Substitutions in a minibinder against DsbA

The target is disulfide bond formation protein DsbA from Massilia.

Target sequence: MPAIVSIHQDDHMIGSRDATIVLIEYGDYQCPYCRRAHAAVKHLQRRLGKQLLFAYRHFPLTNMHPYAEMAAEAAEAAGVQGRFWDMHDALFALQPQFGPHLVADLADRMEIDHDQLLDDLKRRRFQPVVERMAAEGTHLGAARTPTFFINGERHTGDSDEASLATAIMRFVA

Starting minibinder sequence: SKLEEIEKELIKEVSKLYDEADAKYMEKKAKIAEKYAGAVENKEKRKEQEKKYLAEVFKEADDLDKIYDELYKEYKRKLKEKQ

The two are predicted to dock like this:
């Protein structure tokens, strides 16, 4: 049986804590399927409103995607400045064309401390957090990105909106 | 139930339209990337091009978000009509 995956207090979350649906994604900012899933999640958030709590966790495929780990670290760095979701959205919008210079320039667009972001990336301040999330994802059965968990159960279907919505509706009926 | 079947079909319809809008957006991003692909001789010029590149990409991202919002409103309207 797959492990039951639950929300941690330190998770990056958006939505209501009273939500009946908890959607957890292990993702990679350079993964094309994750970019498509980002749009699907946005549509589900519009449709389900307060019924959905969404959490995003890092699972950079470092063997395939040279900037995925750096992008995850940038999202964490933006997060301590209150802008995790802004950086999250921006990284997917910028895909596939980003590297360290473009990511640092995103700080200016979202009114966070540019020099602090650069220093965080240079010092690898958030690499341990990203590595811990990826290791956790591997132990929970994430072998690819995106991997979704719906109310603690790993989603084995496709990650498009229709497939995710169908899987989610089983929990609201 | 027939209502659940109708909702599933409407979700499939709107998802196809989302995919079409996304594909056009990706084409526009590719053209923007090509526009800014040239080598740059110094740090000041590179930074200026990066700012212009980001501005163009995020304008297209904002336009796509407006299209998504319009498609969602149409989905809601069709769903209400069939209830």
């Amino acid at each position: 049986m797959p492990a039951i995956v639950s929300i941690h207090q330190d998770d990056h979350m958006i939505g209501s804590r009273d939500a009946t649906i908890v959607l957890i994604e292990y993702g990679d900012y350079q993964c094309p399927y994750c970019r498509r899933a980002h749009a699907a999640v946005k549509h589900l958030q519009r449709r389900l409103g307060k019924q959905l709590l969404f959490a995003y966790r890092h699972f950079p495929l470092t063997n395939m995607h040279p900037y995925a780990e750096m992008a995850a670290e940038a999202a964490e760095a933006a997060g301590v400045q209150g802008r995790f979701w802004d950086m999250h959205d921006a990284l997917f919008a910028l895909q596939p064309q980003f590297g360290p210079h473009l990511v640092a320039d995103l700080a200016d667009r979202m009114e966070i401390d540019h020099d602090q972001l650069l220093d965080d990336l240079k010092r690898r301040r958030f690499q341990p957090v990203v590595e811990r999330m990826a290791a956790e994802g591997t132990h929970l059965g994430a072998a690819r990105t995106p991997t979704f968990f719906i109310n603690g159960e790993r989603h084995t279907g496709d990650s498009d909106e229709a497939s995710l919505a169908t899987a989610i509706m089983r929990f609201v009926a | 139930s027939k209502l659940e079947e109708i909702e599933k079909e409407l979700i499939k319809e709107v998802s196809k339209l989302y995919d079409e809008a996304d594909a056009k957006y990706m084409e526009k991003k590719a053209k923007i990337a090509e526009k800014y692909a040239g080598a740059v001789e110094n740090k000041e010029k590179r930074k200026e091009q990066e700012k212009k590149y980001l501005a163009e990409v995020f304008k297209e991202a904002d336009d796509l978000d407006k299209i998504y919002d319009e498609l969602y409103k149409e989905y809601k309207r069709k769903l209400k009509e069939k209830q």

All structures and binding outcomes here come from computational prediction, and none has been measured.

1. The starting design is the first incumbent, or best design so far. This mutant changes its second helix, with leucine in place of both Arg46 and Lys47, and phenylalanine in place of both Leu54 and Val57. Binder Arg46 and Lys47 only graze target His101 and Asp105, respectively. Leu54 packs against target Leu94, Leu102, Asp105, Leu106 and Arg109, and Val57 against Leu94. What is the predicted verdict? Result: Strongly detrimental, so the incumbent stays. No reliable binding pose emerges. The new rings may crowd the target's leucines, but no single substitution can be blamed.

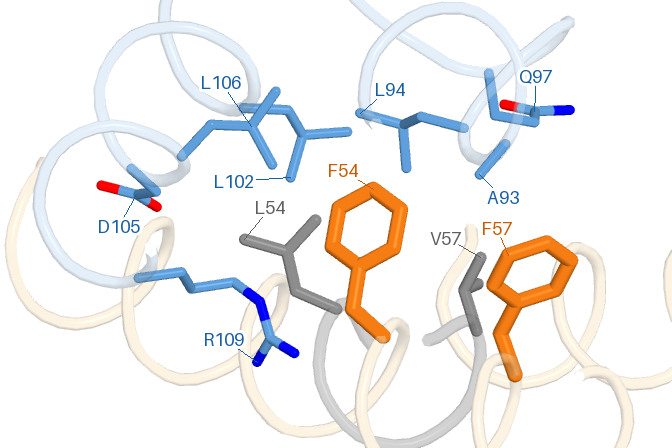
Phenylalanine in place of binder Leu54 and Val57, overlaid on the earlier pose near target Leu94, Leu102 and Leu106, with old side chains gray, new ones orange and target residues blue. Throughout, dashed lines are the polar contacts of just the one model drawn; the description keeps to bonds found in a majority of the models.

2. This mutant has phenylalanine in place of Tyr18 and Leu54, valine in place of Ala33, and leucine in place of Val57. On the first helix, Tyr18 lies against target His43 and Glu161, and Ala33 against Gln97. Leu54 and Val57 meet the target's leucine patch as before. Which way does predicted binding move? Result: Sharply downward, and the incumbent stands. The model cannot place this binder with confidence either. Both mutants so far enlarge positions 54 and 57, which suggests limited room there without proving it.

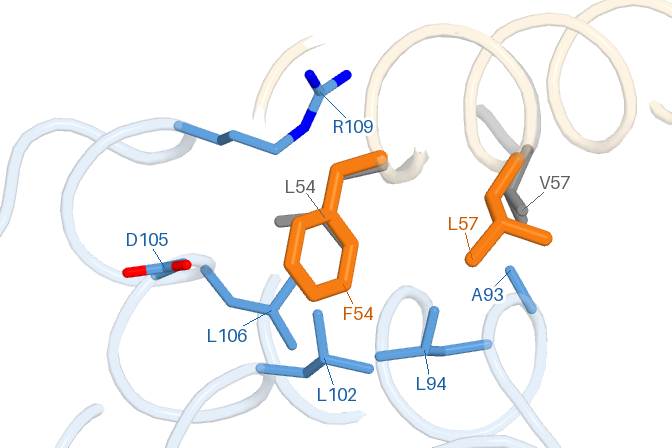
Phenylalanine in place of binder Leu54 and leucine in place of Val57, overlaid on the earlier pose near target Leu94, Leu102 and Leu106.

3. Binder Arg46 makes only glancing contact with target His101. What does lysine in place of Arg46 mean for predicted target engagement? Result: Probably weaker engagement, so arginine stays. The lysine finds no stable partner, and binder Tyr72 loses its hydrogen bond to the backbone of the target's own Arg46. The positive charge is preserved and the original contact is marginal, so the local contacts do little to explain the decline.

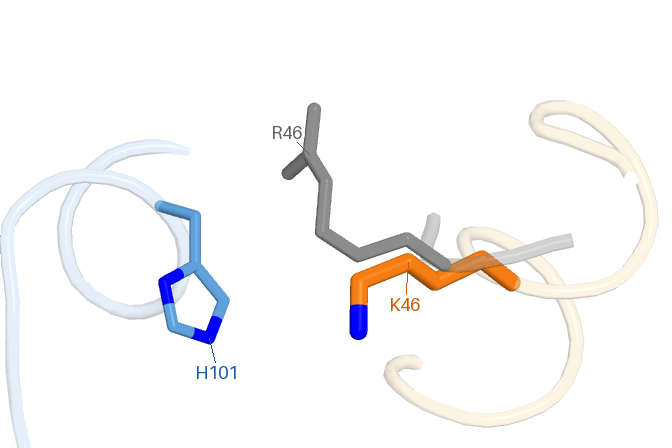
Lysine in place of binder Arg46, shown with target His101.

4. Binder Val57 rests on target Leu94. With leucine in place of Val57, how well is the binder expected to bind? Result: Probably much less well than before, and the mutant is dropped. Leu57 still touches Leu94, but binder Leu54 no longer does. Binder Ala33 also leaves target Gln97, and Tyr72 loses its hydrogen bond to the target backbone. The longer side chain may shift how the binder sits, which would fit the two earlier mutants that enlarge this position.

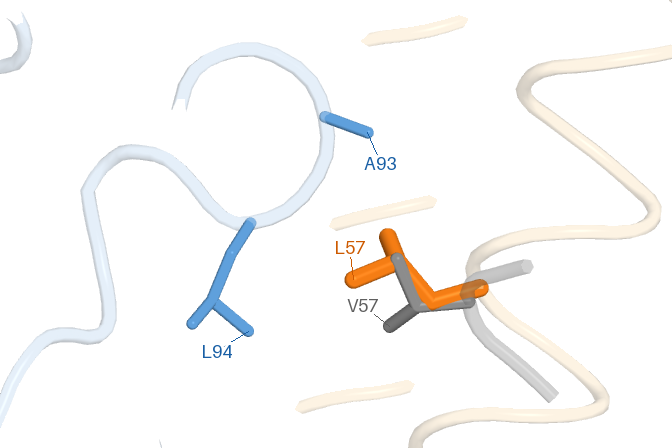
Leucine in place of binder Val57, beside target Ala93 and Leu94.

5. Binder Glu50, on the second helix, packs against target Leu102 and sits near the negative charge of Asp105. Is arginine in place of Glu50 bad news for predicted binding? Result: No, it is very good news: predicted binding rises sharply, and this mutant becomes the incumbent. Arg50 forms a salt bridge with Asp105 and packs against both His101 and Leu102, although binder Val57 loses touch with target Leu94. The gain likely comes from turning repulsion into attraction while keeping a long side chain over Leu102.

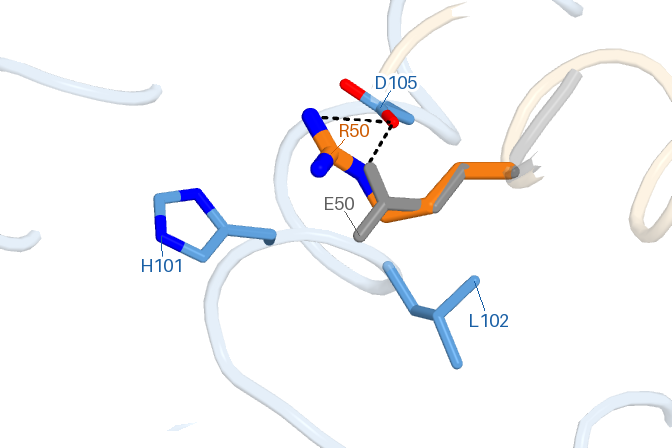
Arginine in place of binder Glu50, with target His101, Leu102 and Asp105.

6. This mutant has tryptophan in place of Lys51 and Phe58, leucine in place of Asp69, and isoleucine in place of Tyr75, all on the second helix. Lys51 brushes target Asp108, while Phe58 nestles among Ala90, Ala93, Leu106 and Arg109. Asp69 forms a salt bridge with target Arg46, and Tyr75 lies against Arg47. Is predicted affinity enhanced over the incumbent's? Result: No, it is greatly diminished, and the incumbent holds. No dependable pose is found. An oversized ring at 58 and the removal of the acid at 69 are plausible causes, but their effects cannot be separated from the rest.

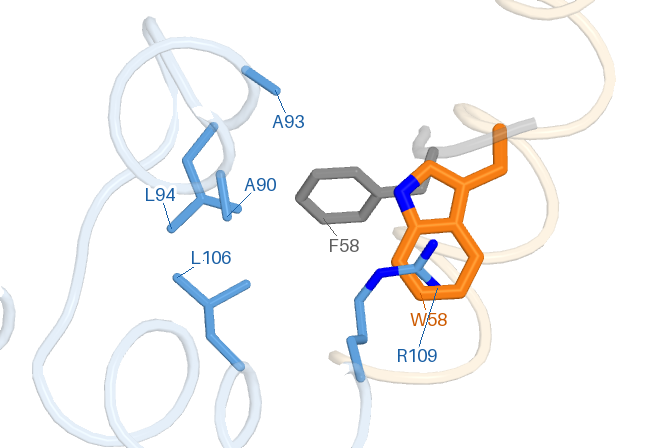
Tryptophan in place of binder Phe58, overlaid on the earlier pose among target Ala90, Ala93, Leu94, Leu106 and Arg109.

7. This mutant has phenylalanine in place of Tyr53, alanine in place of Leu54, tyrosine in place of Phe58, and isoleucine in place of Asp65. Tyr53 covers target Gln97 and Leu102, and Leu54 touches Leu102, Asp105 and Leu106. Phe58 occupies the site around target Ala90 and Leu106, while Asp65 forms a salt bridge with Lys42. What is the predicted verdict? Result: Highly detrimental, and none of these is kept. The binder's placement becomes uncertain. Less bulk at 54, a hydroxyl in a largely nonpolar site at 58 and a lost charge at 65 could each contribute.

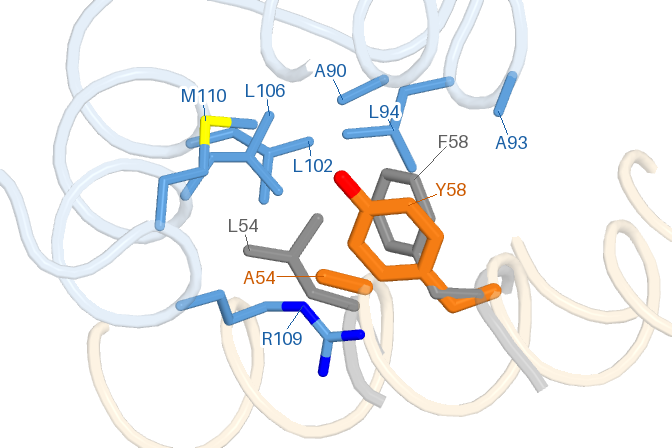
Tyrosine in place of binder Phe58 and alanine in place of Leu54, with target residues including Ala90, Leu102, Leu106 and Arg109.

8. Binder Phe58 packs against target Ala90, Ala93, Leu106 and Arg109. In which direction does predicted binding move with lysine in place of Phe58? Result: Steeply downward, so phenylalanine remains. This substitution alone leaves the model without a trustworthy pose. Lysine would probably bring positive charge into a greasy site beside Arg109 while giving up the ring's packing. The mutants carrying tryptophan or tyrosine here also fare badly, though both have other substitutions.

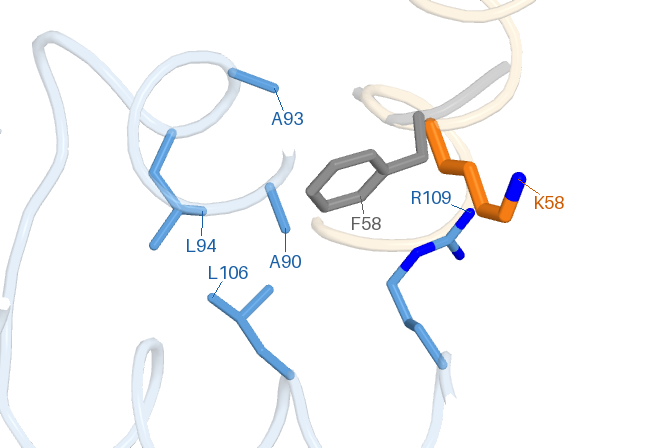
Lysine in place of binder Phe58, overlaid on the earlier pose near target Ala90, Ala93, Leu106 and Arg109.

9. Binder Tyr72, late in the second helix, packs against target Arg46 and Arg47 and hydrogen-bonds to the backbone of that Arg46. Predict the consequence of alanine in place of Tyr72 for target engagement. Result: Probably weaker engagement, and the incumbent is retained. Ala72 scarcely reaches target Arg46. Binder Asp65 and Tyr68 pick up contacts with that arginine and Ile11 meets target Ala165, but Tyr53 leaves Gln97. The new contacts apparently cannot replace a ring that both packs and hydrogen-bonds.

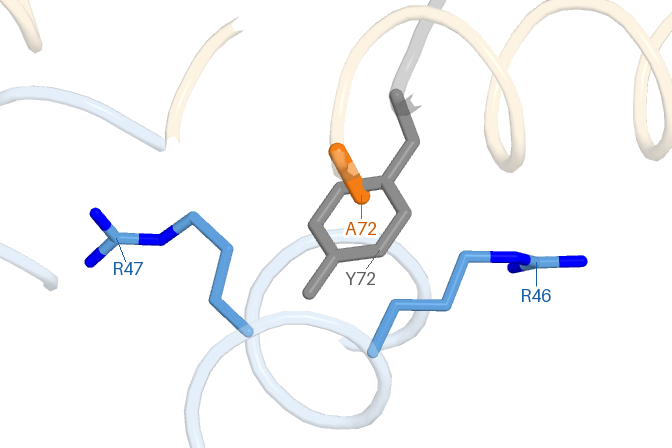
Alanine in place of binder Tyr72, facing target Arg46 and Arg47.

10. Binder Tyr53 lies across target Gln97 and Leu102. With alanine in place of Tyr53, how well is the binder expected to bind? Result: Probably far less well, so tyrosine stays. Ala53 has no lasting contact with the target. Binder Val57 and Phe58 reach target Leu94 and Tyr18 reaches Ala39, while Ala33 loses Gln97 and Tyr72 loses its hold on target Arg46. These scattered shifts suggest that the ring at 53 helps seat the whole binder.

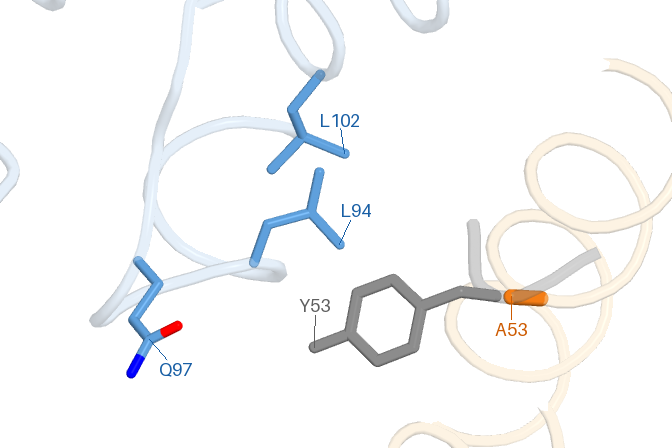
Alanine in place of binder Tyr53, with target Leu94, Gln97 and Leu102.

11. In the incumbent, Tyr18 on the first helix packs against target His43. Does glutamate in place of Tyr18 spell trouble for predicted binding? Result: No, predicted binding rises, and this mutant takes over as incumbent with Arg50 retained. Glu18 still packs against His43 and adds a hydrogen bond to it, although it lies near the like-charged target Glu161. A carboxylate may suit this polar area, with target Arg47 nearby, well enough to outweigh that repulsion.

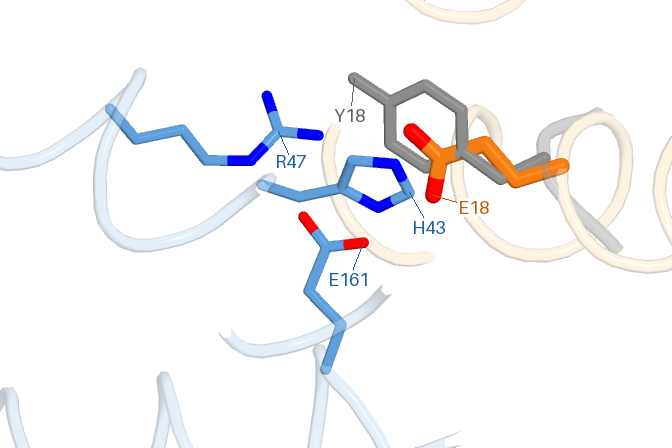
Glutamate in place of binder Tyr18, among target His43, Arg47 and Glu161.

12. This mutant has tryptophan in place of Ile11 and Tyr75, aspartate in place of Val14, and valine in place of Leu54. Ile11 packs against target Arg47, Glu161 and Ala162. Val14 skims Arg47, Tyr75 rests on it, and Leu54 touches Leu102 and Asp105. Is predicted affinity higher than the incumbent's? Result: No, it is diminished, and the mutant is set aside. Trp11 contacts target Leu44, Arg47, Glu161 and Ala165, and Trp75 stays on Arg47. Asp14 forms a salt bridge with Arg47 but sits close to Glu161. Val54 trades its former partners for Arg109, and binder Ala33 loses target Gln97. Repulsion at 14 or thinner packing at 54 could be responsible, but neither is tested alone.

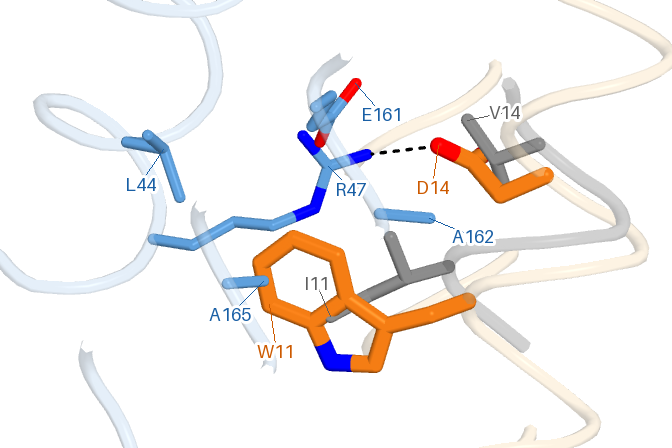
Tryptophan in place of binder Ile11 and aspartate in place of Val14, with target Leu44, Arg47, Glu161, Ala162 and Ala165.

13. This mutant has leucine in place of Lys8, isoleucine in place of Leu54, tryptophan in place of Tyr68, and histidine in place of Tyr72. Lys8, on the first helix, only brushes target Thr166 and Met169. Leu54 touches Leu102 and Asp105, Tyr68 rests on His43, and Tyr72 holds target Arg46 and Arg47. What is the predicted verdict? Result: Beneficial, and all four substitutions enter the new incumbent. Leu8 packs against target Ala165, Thr166 and Met169. Ile54 extends the contact to Leu106 and Arg109, and Trp68 spans Ala39 and His43. His72 keeps the tyrosine's packing and backbone hydrogen bond, and adds a hydrogen bond to Arg47. Elsewhere, binder Phe58 gains target Leu94 and Asp65 pairs with target Arg46, while Ile11 moves from Arg47 and Ala162 to Ala165, and Glu18 loses its hydrogen bond to His43. Broader packing probably helps, but the credit belongs to the set.

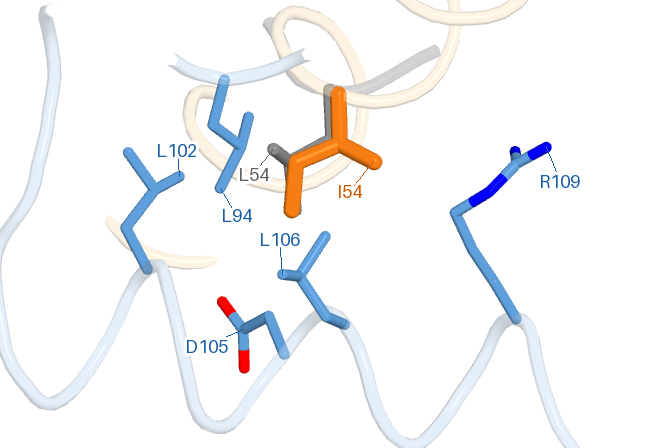
Isoleucine in place of binder Leu54, with target Leu94, Leu102, Asp105, Leu106 and Arg109.

14. Binder Ala55, on the second helix, has no consistent contact with the target. Where does predicted binding go with aspartate in place of Ala55? Result: Nowhere; it stays roughly flat, and alanine is kept. Asp55 forms a salt bridge with target Arg109, and binder Tyr25 gains a hydrogen bond to the backbone of target Ala93. A salt bridge at the edge of an interface may earn little, since water already satisfies both charges.

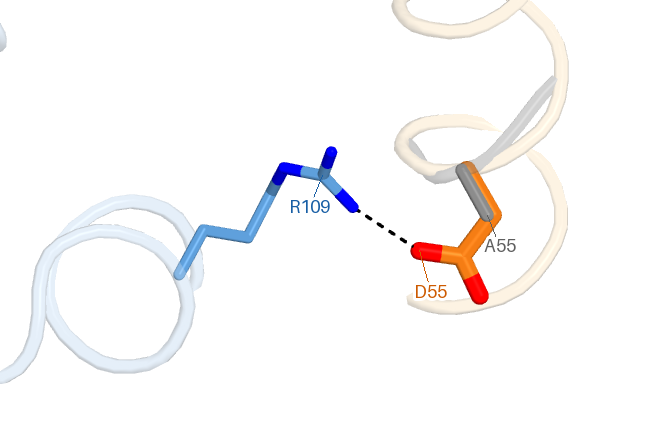
Aspartate in place of binder Ala55, beside target Arg109.

15. Binder Tyr53 still covers target Gln97 and Leu102. Predict how phenylalanine in place of Tyr53 affects target engagement. Result: Probably no real change, so the incumbent stands. Phe53 keeps both contacts and adds target Leu94. Binder Tyr25 gains a hydrogen bond to the backbone of target Ala93, while Lys29 comes near the like-charged target Arg35. Set beside the alanine mutant, this suggests that the ring matters and the hydroxyl is dispensable.

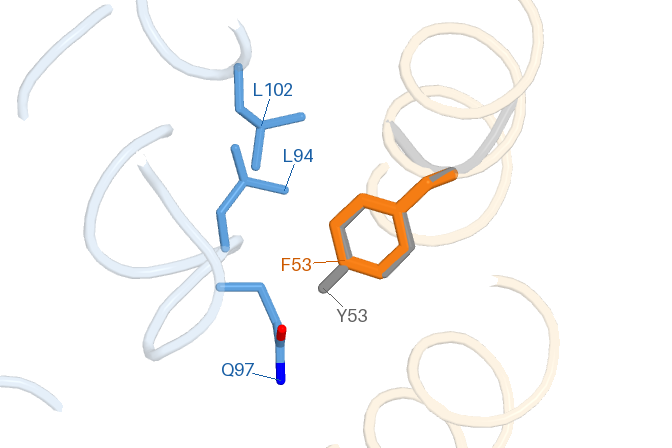
Phenylalanine in place of binder Tyr53, with target Leu94, Gln97 and Leu102.

The best design overall is mutant 13, which carries Leu8, Glu18, Arg50, Ile54, Trp68 and His72. It is predicted to bind far better than the starting design, and its interface is modelled with confidence.

Final sequence: SKLEEIELELIKEVSKLEDEADAKYMEKKAKIAEKYAGAVENKEKRKEQRKKYIAEVFKEADDLDKIWDELHKEYKRKLKEKQ

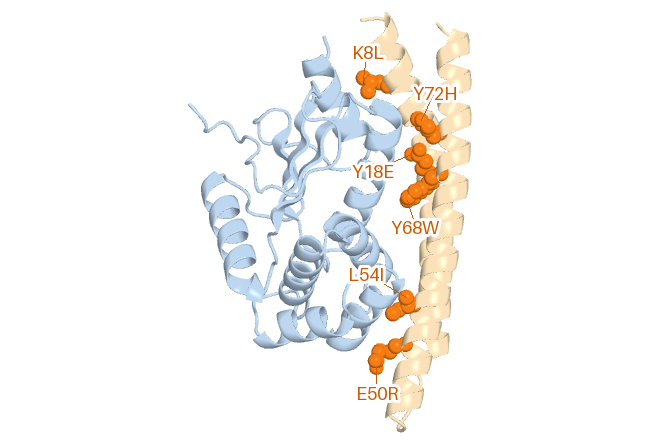
The final complex, with the target pale blue, the binder pale orange and side chains that differ from the start as orange spheres.

The predictions favor a second helix that fits closely over the target's nonpolar patch of Ala90, Ala93, Leu94, Leu102 and Leu106. They favor phenylalanine at binder position 58, an aromatic ring at 53 and the small valine at 57, with isoleucine or leucine at 54. Beside this patch, arginine at 50 pairs with target Asp105 and gives the clearest gain from one substitution.

Around target His43, Arg46 and Arg47, the predictions favor acids and rings. Binder Glu18 ends up in a salt bridge with Arg47, Asp65 pairs with target Lys42 and Arg46, and Asp69 also pairs with that arginine. Position 72 seems to need a ring that can hydrogen-bond. Histidine there, tryptophan at 68, isoleucine at 54 and leucine at 8, which rests against target Met169, are supported only as a group.

The predictions argue against lysine at binder position 58 or 46, leucine at 57, alanine at 53 or 72, and an acid facing target Asp105. They also show that an extra salt bridge, like the one from position 55, need not improve a design.